# Interface changes in a minibinder against an archaeal bifunctional nuclease family protein

The surface covered by the binder consisted mainly of β-strands and adjoining loops on the target, a bifunctional nuclease family protein from Archaea. It offered a tyrosine beside a stretch of small residues, exposed backbone groups and a cluster of acidic side chains. The 90-residue minibinder laid its first helix across this surface, with support from its third.

Target sequence: MSFIEVEIYEVGRTGDGAIILLQGVDDMTEKVLPILCSPMQGGSIKMGMSQLENSRPHSHDLFVEIMNELGCALDKVLVTEMQDSVYYAELHLSRYTSDSSENLVLDARPSDSIAIAARVRSPIYVDEGLMETRGVSPSSFKKKE

Starting binder sequence: QNFRELMELHLAAQNVRAEARSELREARRSGNGDIESLKEILKQLREMLREIEKLRERSGITGEFLEEMYEALKRIAEKYEKLIEEIEKQ

Co-folded model of the target and the binder:
Amino acid sequence: MSFIEVEIYEVGRTGDGAIILLQGVDDMTEKVLPILCSPMQGGSIKMGMSQLENSRPHSHDLFVEIMNELGCALDKVLVTEMQDSVYYAELHLSRYTSDSSENLVLDARPSDSIAIAARVRSPIYVDEGLMETRGVSPSSFKKKE
Amino acid sequence: QNFRELMELHLAAQNVRAEARSELREARRSGNGDIESLKEILKQLREMLREIEKLRERSGITGEFLEEMYEALKRIAEKYEKLIEEIEKQ
């Protein structure tokens, strides 16, 4: 299984929801992977991207704070497909102690994982096969905002 | 304590990597690299590499992430060095 690094190209609104567009950082094809989420989750991702110091706290901010207090830091997020239409993510963490570090992996929704990664500027990776099969042209979304 | 220093270095390294990759992508995309900006980021990359080296010397424990980050930052710094060299030859 092969992964490519992506960045958040855009977070947009879609009627009653939101859509996250992920684009390969070295991608010559300009494809984006669309991921549907709630408006609240889309808003949280935007807050993380902005890095605003006066942002109203979200539960994702509390999660990052708790991680930091417990000596855990996010290494990367991996986004993949569990079943044909269900995406999931893995949060890969380093847990530091005074004389060691260990790796932890947590399953999470892509929207939650991306919201956390945006806050700590962690790299995000997507299964290359998923990008190939589900990736679309970003022009598909320009007029709908 | 010691884990706070590791945490701070982990996060700082991720920020430097993210910024350096973003600026490299923009410079290539526009064809318009500002040599002074590239040199400033190269300086930040070199400073981060040195901080990881200092931790390695002090504690002997950096963990898998920081060792992988060290190699990643090294490769990015090499790309910056080549790009700056190319611009200076024009």

All structures and binding changes came from a computational model's assessment of each variant's interface, and none was measured. Each design was made from, and compared with, the best one so far, called the incumbent. Target residues are marked as such, and all others belong to the binder.

## Helix 1 and the strands beneath it

R17E/R25W was predicted to weaken binding greatly. In the starting design, R17 formed a salt bridge with target E5, while R25 paired with target E7, hydrogen-bonded to target Q23 and rested against target V25. The variant could not be placed reliably. Reversing one positive charge and replacing another with a bulky ring probably suited this acidic patch poorly, although the two effects were not separated.

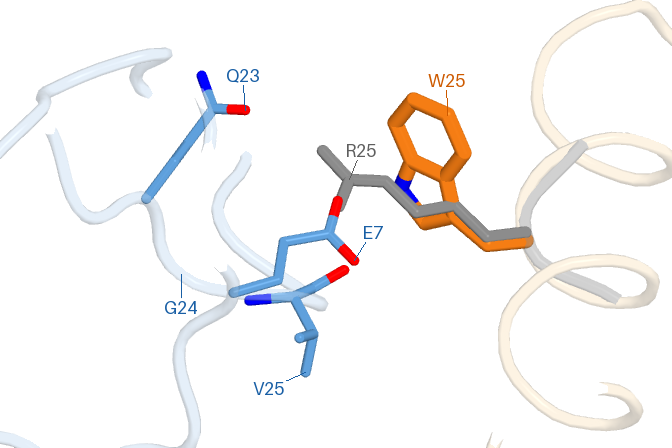
R25W laid onto the incumbent's pose, with the old side chain in gray, the new one in orange and target E7, Q23 and V25 in blue. Throughout, dashed lines are the polar contacts of just the one model drawn; only those that persist from model to model count as bonds in the text.

For N15D/F65M, predicted affinity was much lower. D15 gained a salt bridge with target R121, and M65 in helix 3 lay against target D75, as the phenylalanine had. However, hydrogen bonds from H10 to the backbone of target L74 and from E64 to target N103 disappeared. A flexible methionine may have braced this region less well than a ring, but neither change was tested alone.

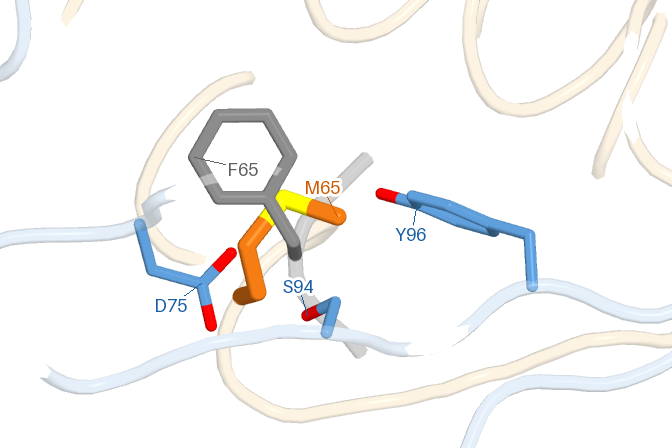
F65M with target D75, S94 and Y96.

H10W was predicted to be strongly deleterious. H10 sat in the middle of the interface against target A73, D75 and Y96, hydrogen-bonding to that tyrosine and to the backbone of target L74. No dependable pose emerged with tryptophan, whose larger ring probably could neither fit the site nor reproduce both bonds.

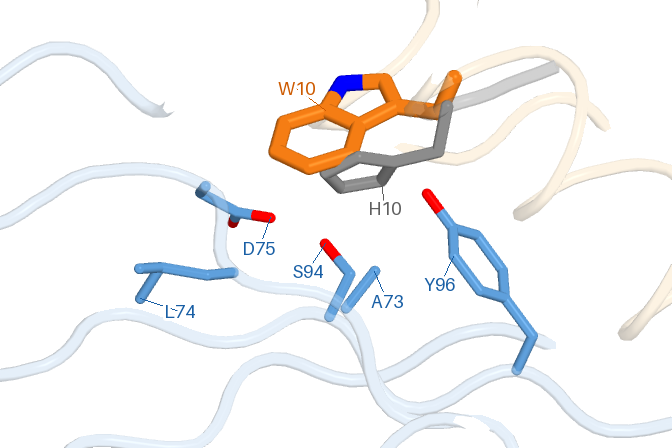
H10W laid onto the incumbent's pose, with target A73, L74, D75 and Y96.

H10R was predicted to diminish binding sharply. Arginine kept both hydrogen bonds and added a salt bridge with target D75, but histidine's close packing was gone. The binder shifted, with F3 leaving target T97 and M7 leaving target N68 and G71. A complementary charge apparently could not compensate for a poorer shape.

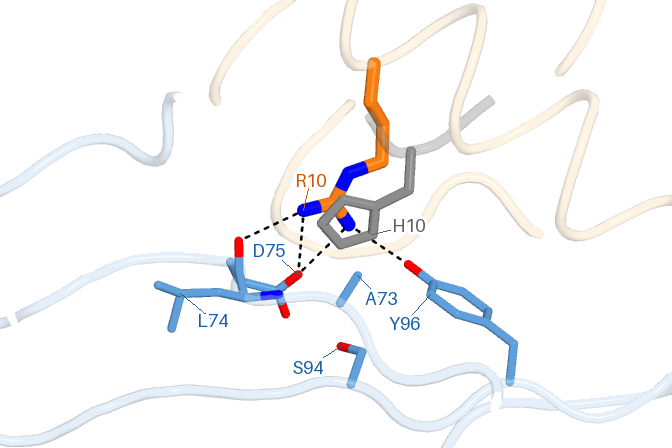
H10R with target A73, L74, D75 and Y96.

R25K/E64N was predicted to be neutral, and the incumbent was retained. K25 preserved the salt bridge with target E7 without arginine's contacts to target Q23 and V25. N64 only grazed target N103, to which glutamate had hydrogen-bonded. These lost peripheral contacts therefore seemed dispensable.

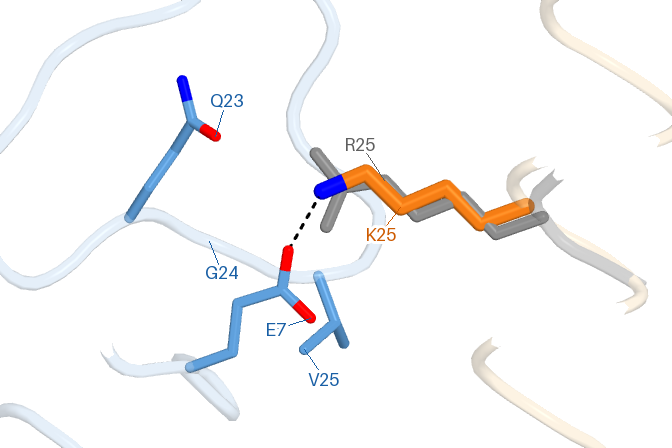
R25K with target E7, Q23 and V25.

## Helix 3, the binder's loops and neighboring helix 1 positions

With M7N/H10L/I61H/L66F, predicted affinity was far lower, and the binder's placement was uncertain. M7 had covered target N68, G71, C72, A73 and Y96, next to the hydrogen bonds of H10, whereas I61 and L66 had scarcely reached the target. Asparagine offers less nonpolar surface than methionine, and a leucine side chain cannot hydrogen-bond, so the helix 1 changes were the likelier causes.

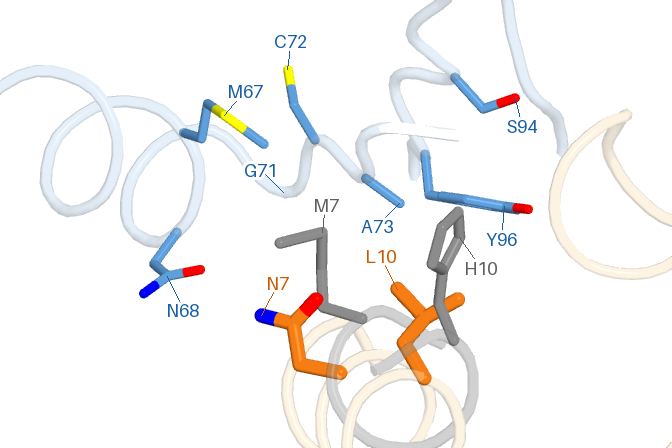
H10L and M7N with target N68, G71, C72, A73 and Y96.

N15D/E19S/G63A/E64D left predicted affinity about the same and was not adopted. Positions 15 and 19, previously in marginal contact with target R121, now made a salt bridge and a hydrogen bond to it, respectively. A63 stayed at the fringe, and the shorter D64 lost the bond to target N103. The tolerance of N15D here suggested that F65M had been the more damaging member of the earlier pair.

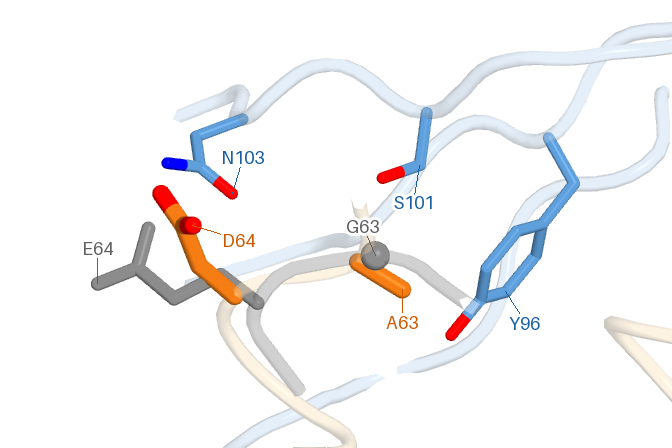
E64D and G63A with target Y96, S101 and N103.

F65L/L66I, in helix 3, was predicted to weaken binding substantially. L65 kept the contact with target D75 and also reached target Y96, but I66 made no persistent contact and E64 lost its bond to target N103. These modest differences did not explain the size of the effect, although it again fitted a preference for an aromatic ring at position 65.

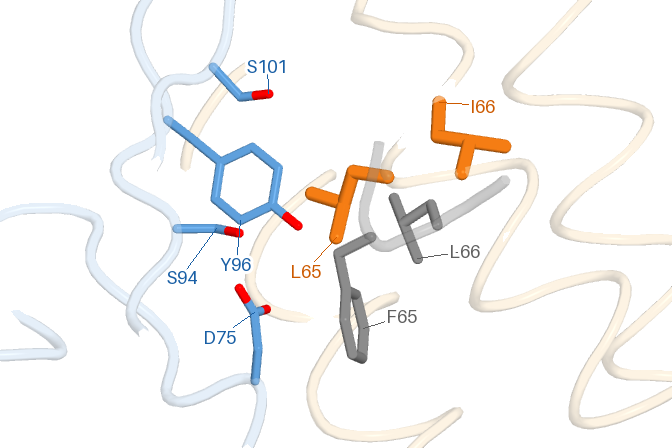
F65L and L66I with target D75, S94, Y96 and S101.

The combination N2H/F3N/R4I/A18R was predicted to be neutral and was not carried forward. Position 2 moved from target S98 to target L70 and G71. N3 gave up phenylalanine's contacts with target G71 and T97 but formed a backbone-to-backbone hydrogen bond with target Y96, and I4 lost the salt bridge with target E69. R18 bonded to the backbone of target R121 while bringing two positive charges close together. Gains and losses may have cancelled.

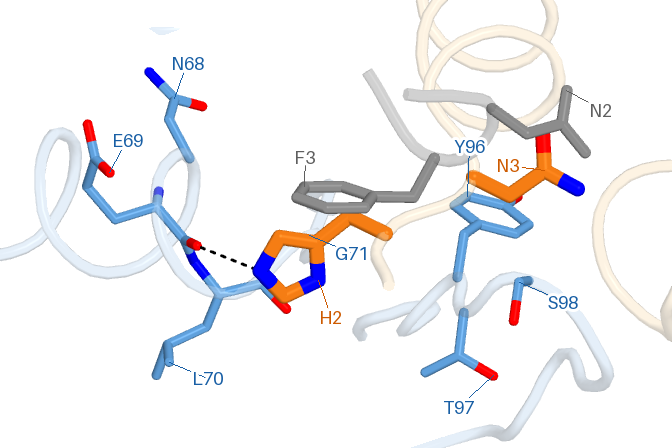
F3N and N2H with target L70, G71, Y96, T97 and S98.

## Along the binding face of helix 1

Q14L was predicted to strengthen binding, and this design became the incumbent. Glutamine had hydrogen-bonded to the backbone of target L74 and D75 and leaned on target S122, whereas leucine kept only the S122 contact. A polar amide must shed water to enter an interface, and its bonds may not have repaid that cost. Leucine, which also favors helices, plausibly filled the space more cheaply.

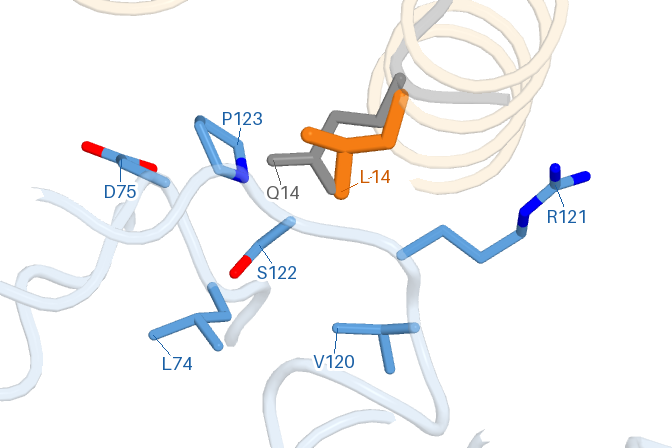
Q14L with target L74, D75 and S122.

M7L/N32F/L66F/A72T was predicted to boost binding, and all four changes were carried forward. L7 touched target N68 and A73, a smaller footprint than methionine's, while F66 settled against target Y96, which leucine had only brushed. F32 and T72 made no consistent target contact. Elsewhere, R17 gained a hydrogen bond to target Y125 and E68 a salt bridge with target K76. Aromatic packing on the tyrosine was a plausible contributor, but no change was isolated.

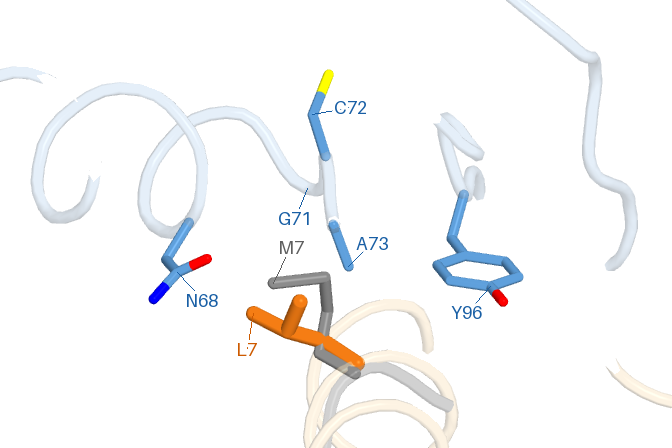
M7L with target N68, G71, C72, A73 and Y96.

Predicted affinity was essentially unchanged by R21N, so the incumbent kept its arginine. Salt bridges with target E5 and D26 gave way to a glancing contact with target E5. Such pairs can contribute little when water competes for them, which may have applied here.

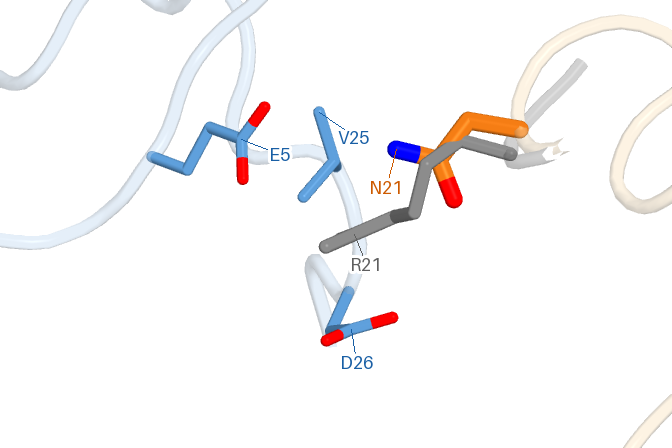
R21N with target E5, V25 and D26.

L6M/L7N/H10L/R25H was predicted to be severely deleterious. L6 had rested on target Y96, L7 on target N68 and A73, and H10 in its hydrogen-bonded site, while R25 had paired with target E7. The variant had no reliable pose. It shared N7 and L10 with an earlier design that behaved likewise, which implicated that pair without distinguishing between them.

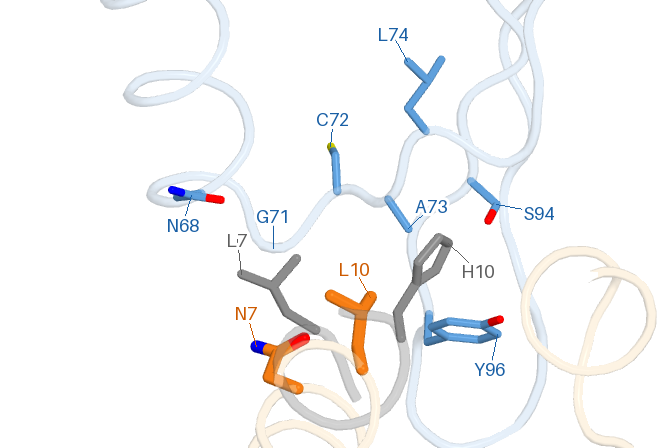
H10L and L7N with target N68, A73, L74 and Y96.

R4N/H10V was predicted to diminish binding greatly. The changes removed the charge that paired with target E69 and the ring that bonded to target L74 and Y96, and no trustworthy placement was found. Because an earlier neutral design had also lost the R4 salt bridge, suspicion fell on valine, which is short, nonpolar and a poor helix former.

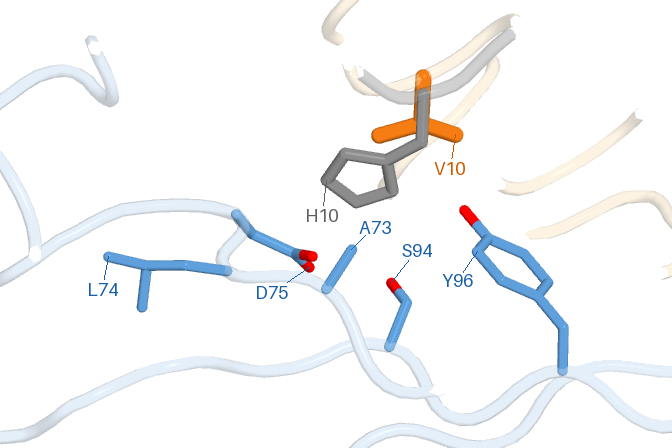
H10V laid onto the incumbent's pose, with target A73, L74, D75 and Y96.

## The two helices and the amino terminus

For Q1N/R4A/L14P/E64N, predicted affinity was far lower. In the incumbent, these positions contacted target S98, E69, S122 and N103, respectively, but the variant's contacts could not be assigned with confidence. Proline lacks the backbone NH needed within a helix, so distortion of helix 1 was the likeliest explanation, particularly as E64N and loss of R4 had each appeared in neutral designs.

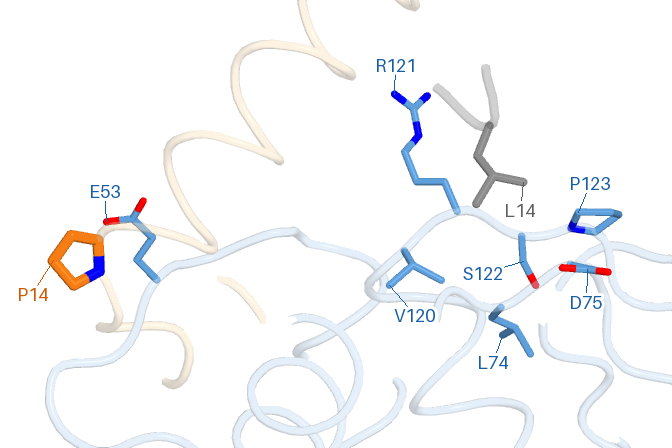
L14P laid onto the incumbent's pose, with target L74, D75 and S122.

R17K/E64Q was predicted to weaken binding. K17 kept the salt bridge with target E5 but lost arginine's contact with target P123 and its hydrogen bond to target Y125. L14 also parted from target S122. Since Q64 still bonded to target N103, the result suggested that arginine's broad guanidinium group supplied more than charge at position 17.

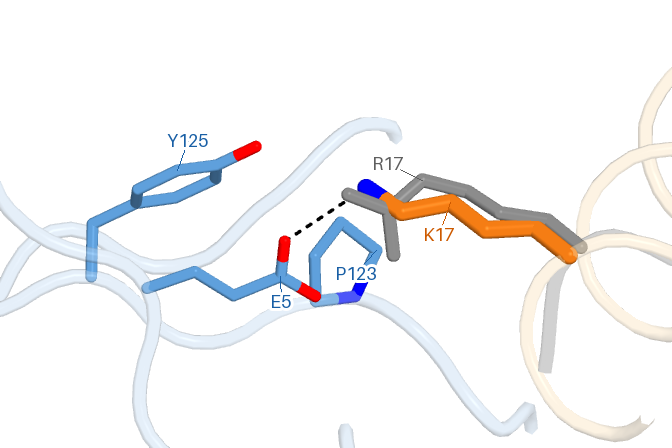
R17K with target E5, P123 and Y125.

The single change F65S was predicted to be deleterious. Serine replaced the ring's packing against target D75 with hydrogen bonds to target D75, S94 and N103. H10 exchanged its bond to the backbone of target L74 for one to target D75, and L14 left target S122. As the methionine and leucine designs had suggested, phenylalanine seemed to support the surrounding interface in a way that smaller side chains did not.

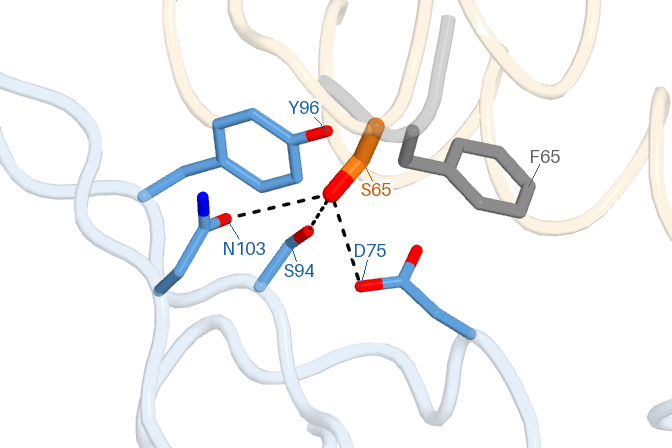
F65S with target D75, S94, Y96 and N103.

With F3I/L11Q, predicted affinity was higher, and the design replaced the incumbent. I3 kept phenylalanine's contacts with target Y96 and T97 but not target G71. Whereas L11 had hardly met target N68 and A73, Q11 hydrogen-bonded to the backbone of target V120. L7 left target A73 for target G71, C72 and Y96, and N15 lost a bond to target R121. The new backbone bond, the repacking around L7, or both could have been responsible.

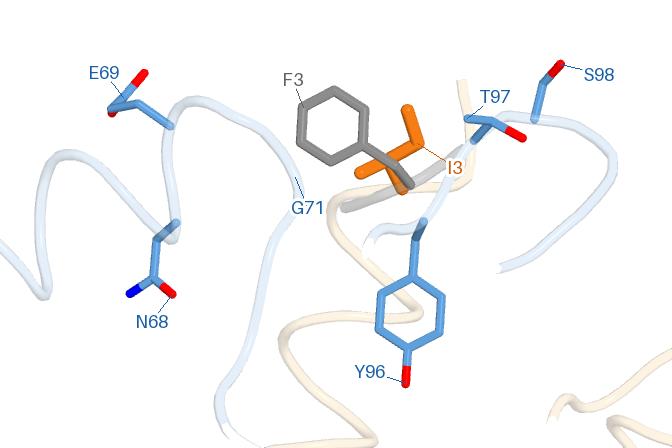
F3I with target G71, Y96 and T97.

## The whole interface

The best design overall carried F3I/M7L/L11Q/Q14L/N32F/L66F/A72T. Its predicted affinity was much higher than that of the starting binder, and its interface was modelled with confidence.

Final binder sequence: QNIRELLELHQAALNVRAEARSELREARRSGFGDIESLKEILKQLREMLREIEKLRERSGITGEFFEEMYETLKRIAEKYEKLIEEIEKQ

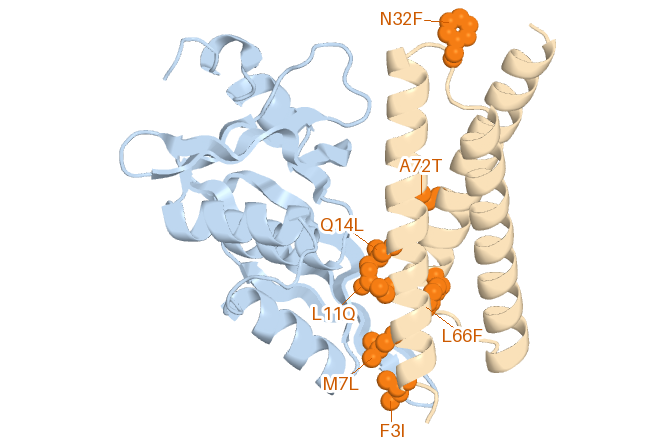
The final complex, with the target in pale blue, the binder in pale orange and side chains that differ from the start as orange spheres.

The predictions favored histidine at position 10, fitted against target A73 and D75 and bonded to target Y96 and the backbone of target L74. Every design that replaced it fared far worse. Around target Y96, they favored nonpolar side chains, namely I3, L6, L7 and F66, with phenylalanine at position 65 against target D75. Leucine was preferred to glutamine at position 14, while glutamine at position 11 could reach the backbone of target V120. Of the retained changes, only Q14L was tested alone.

At the acidic patch, the predictions favored arginine at position 17, engaging target E5, P123 and Y125. Position 21 tolerated asparagine, position 25 lysine, and position 64 shorter polar residues. The results argued against proline within helix 1, an acidic residue facing target E5, smaller side chains at position 65 and, less certainly, asparagine at position 7. Extra salt bridges or hydrogen bonds did not raise predicted affinity when they came at the expense of the fit around H10.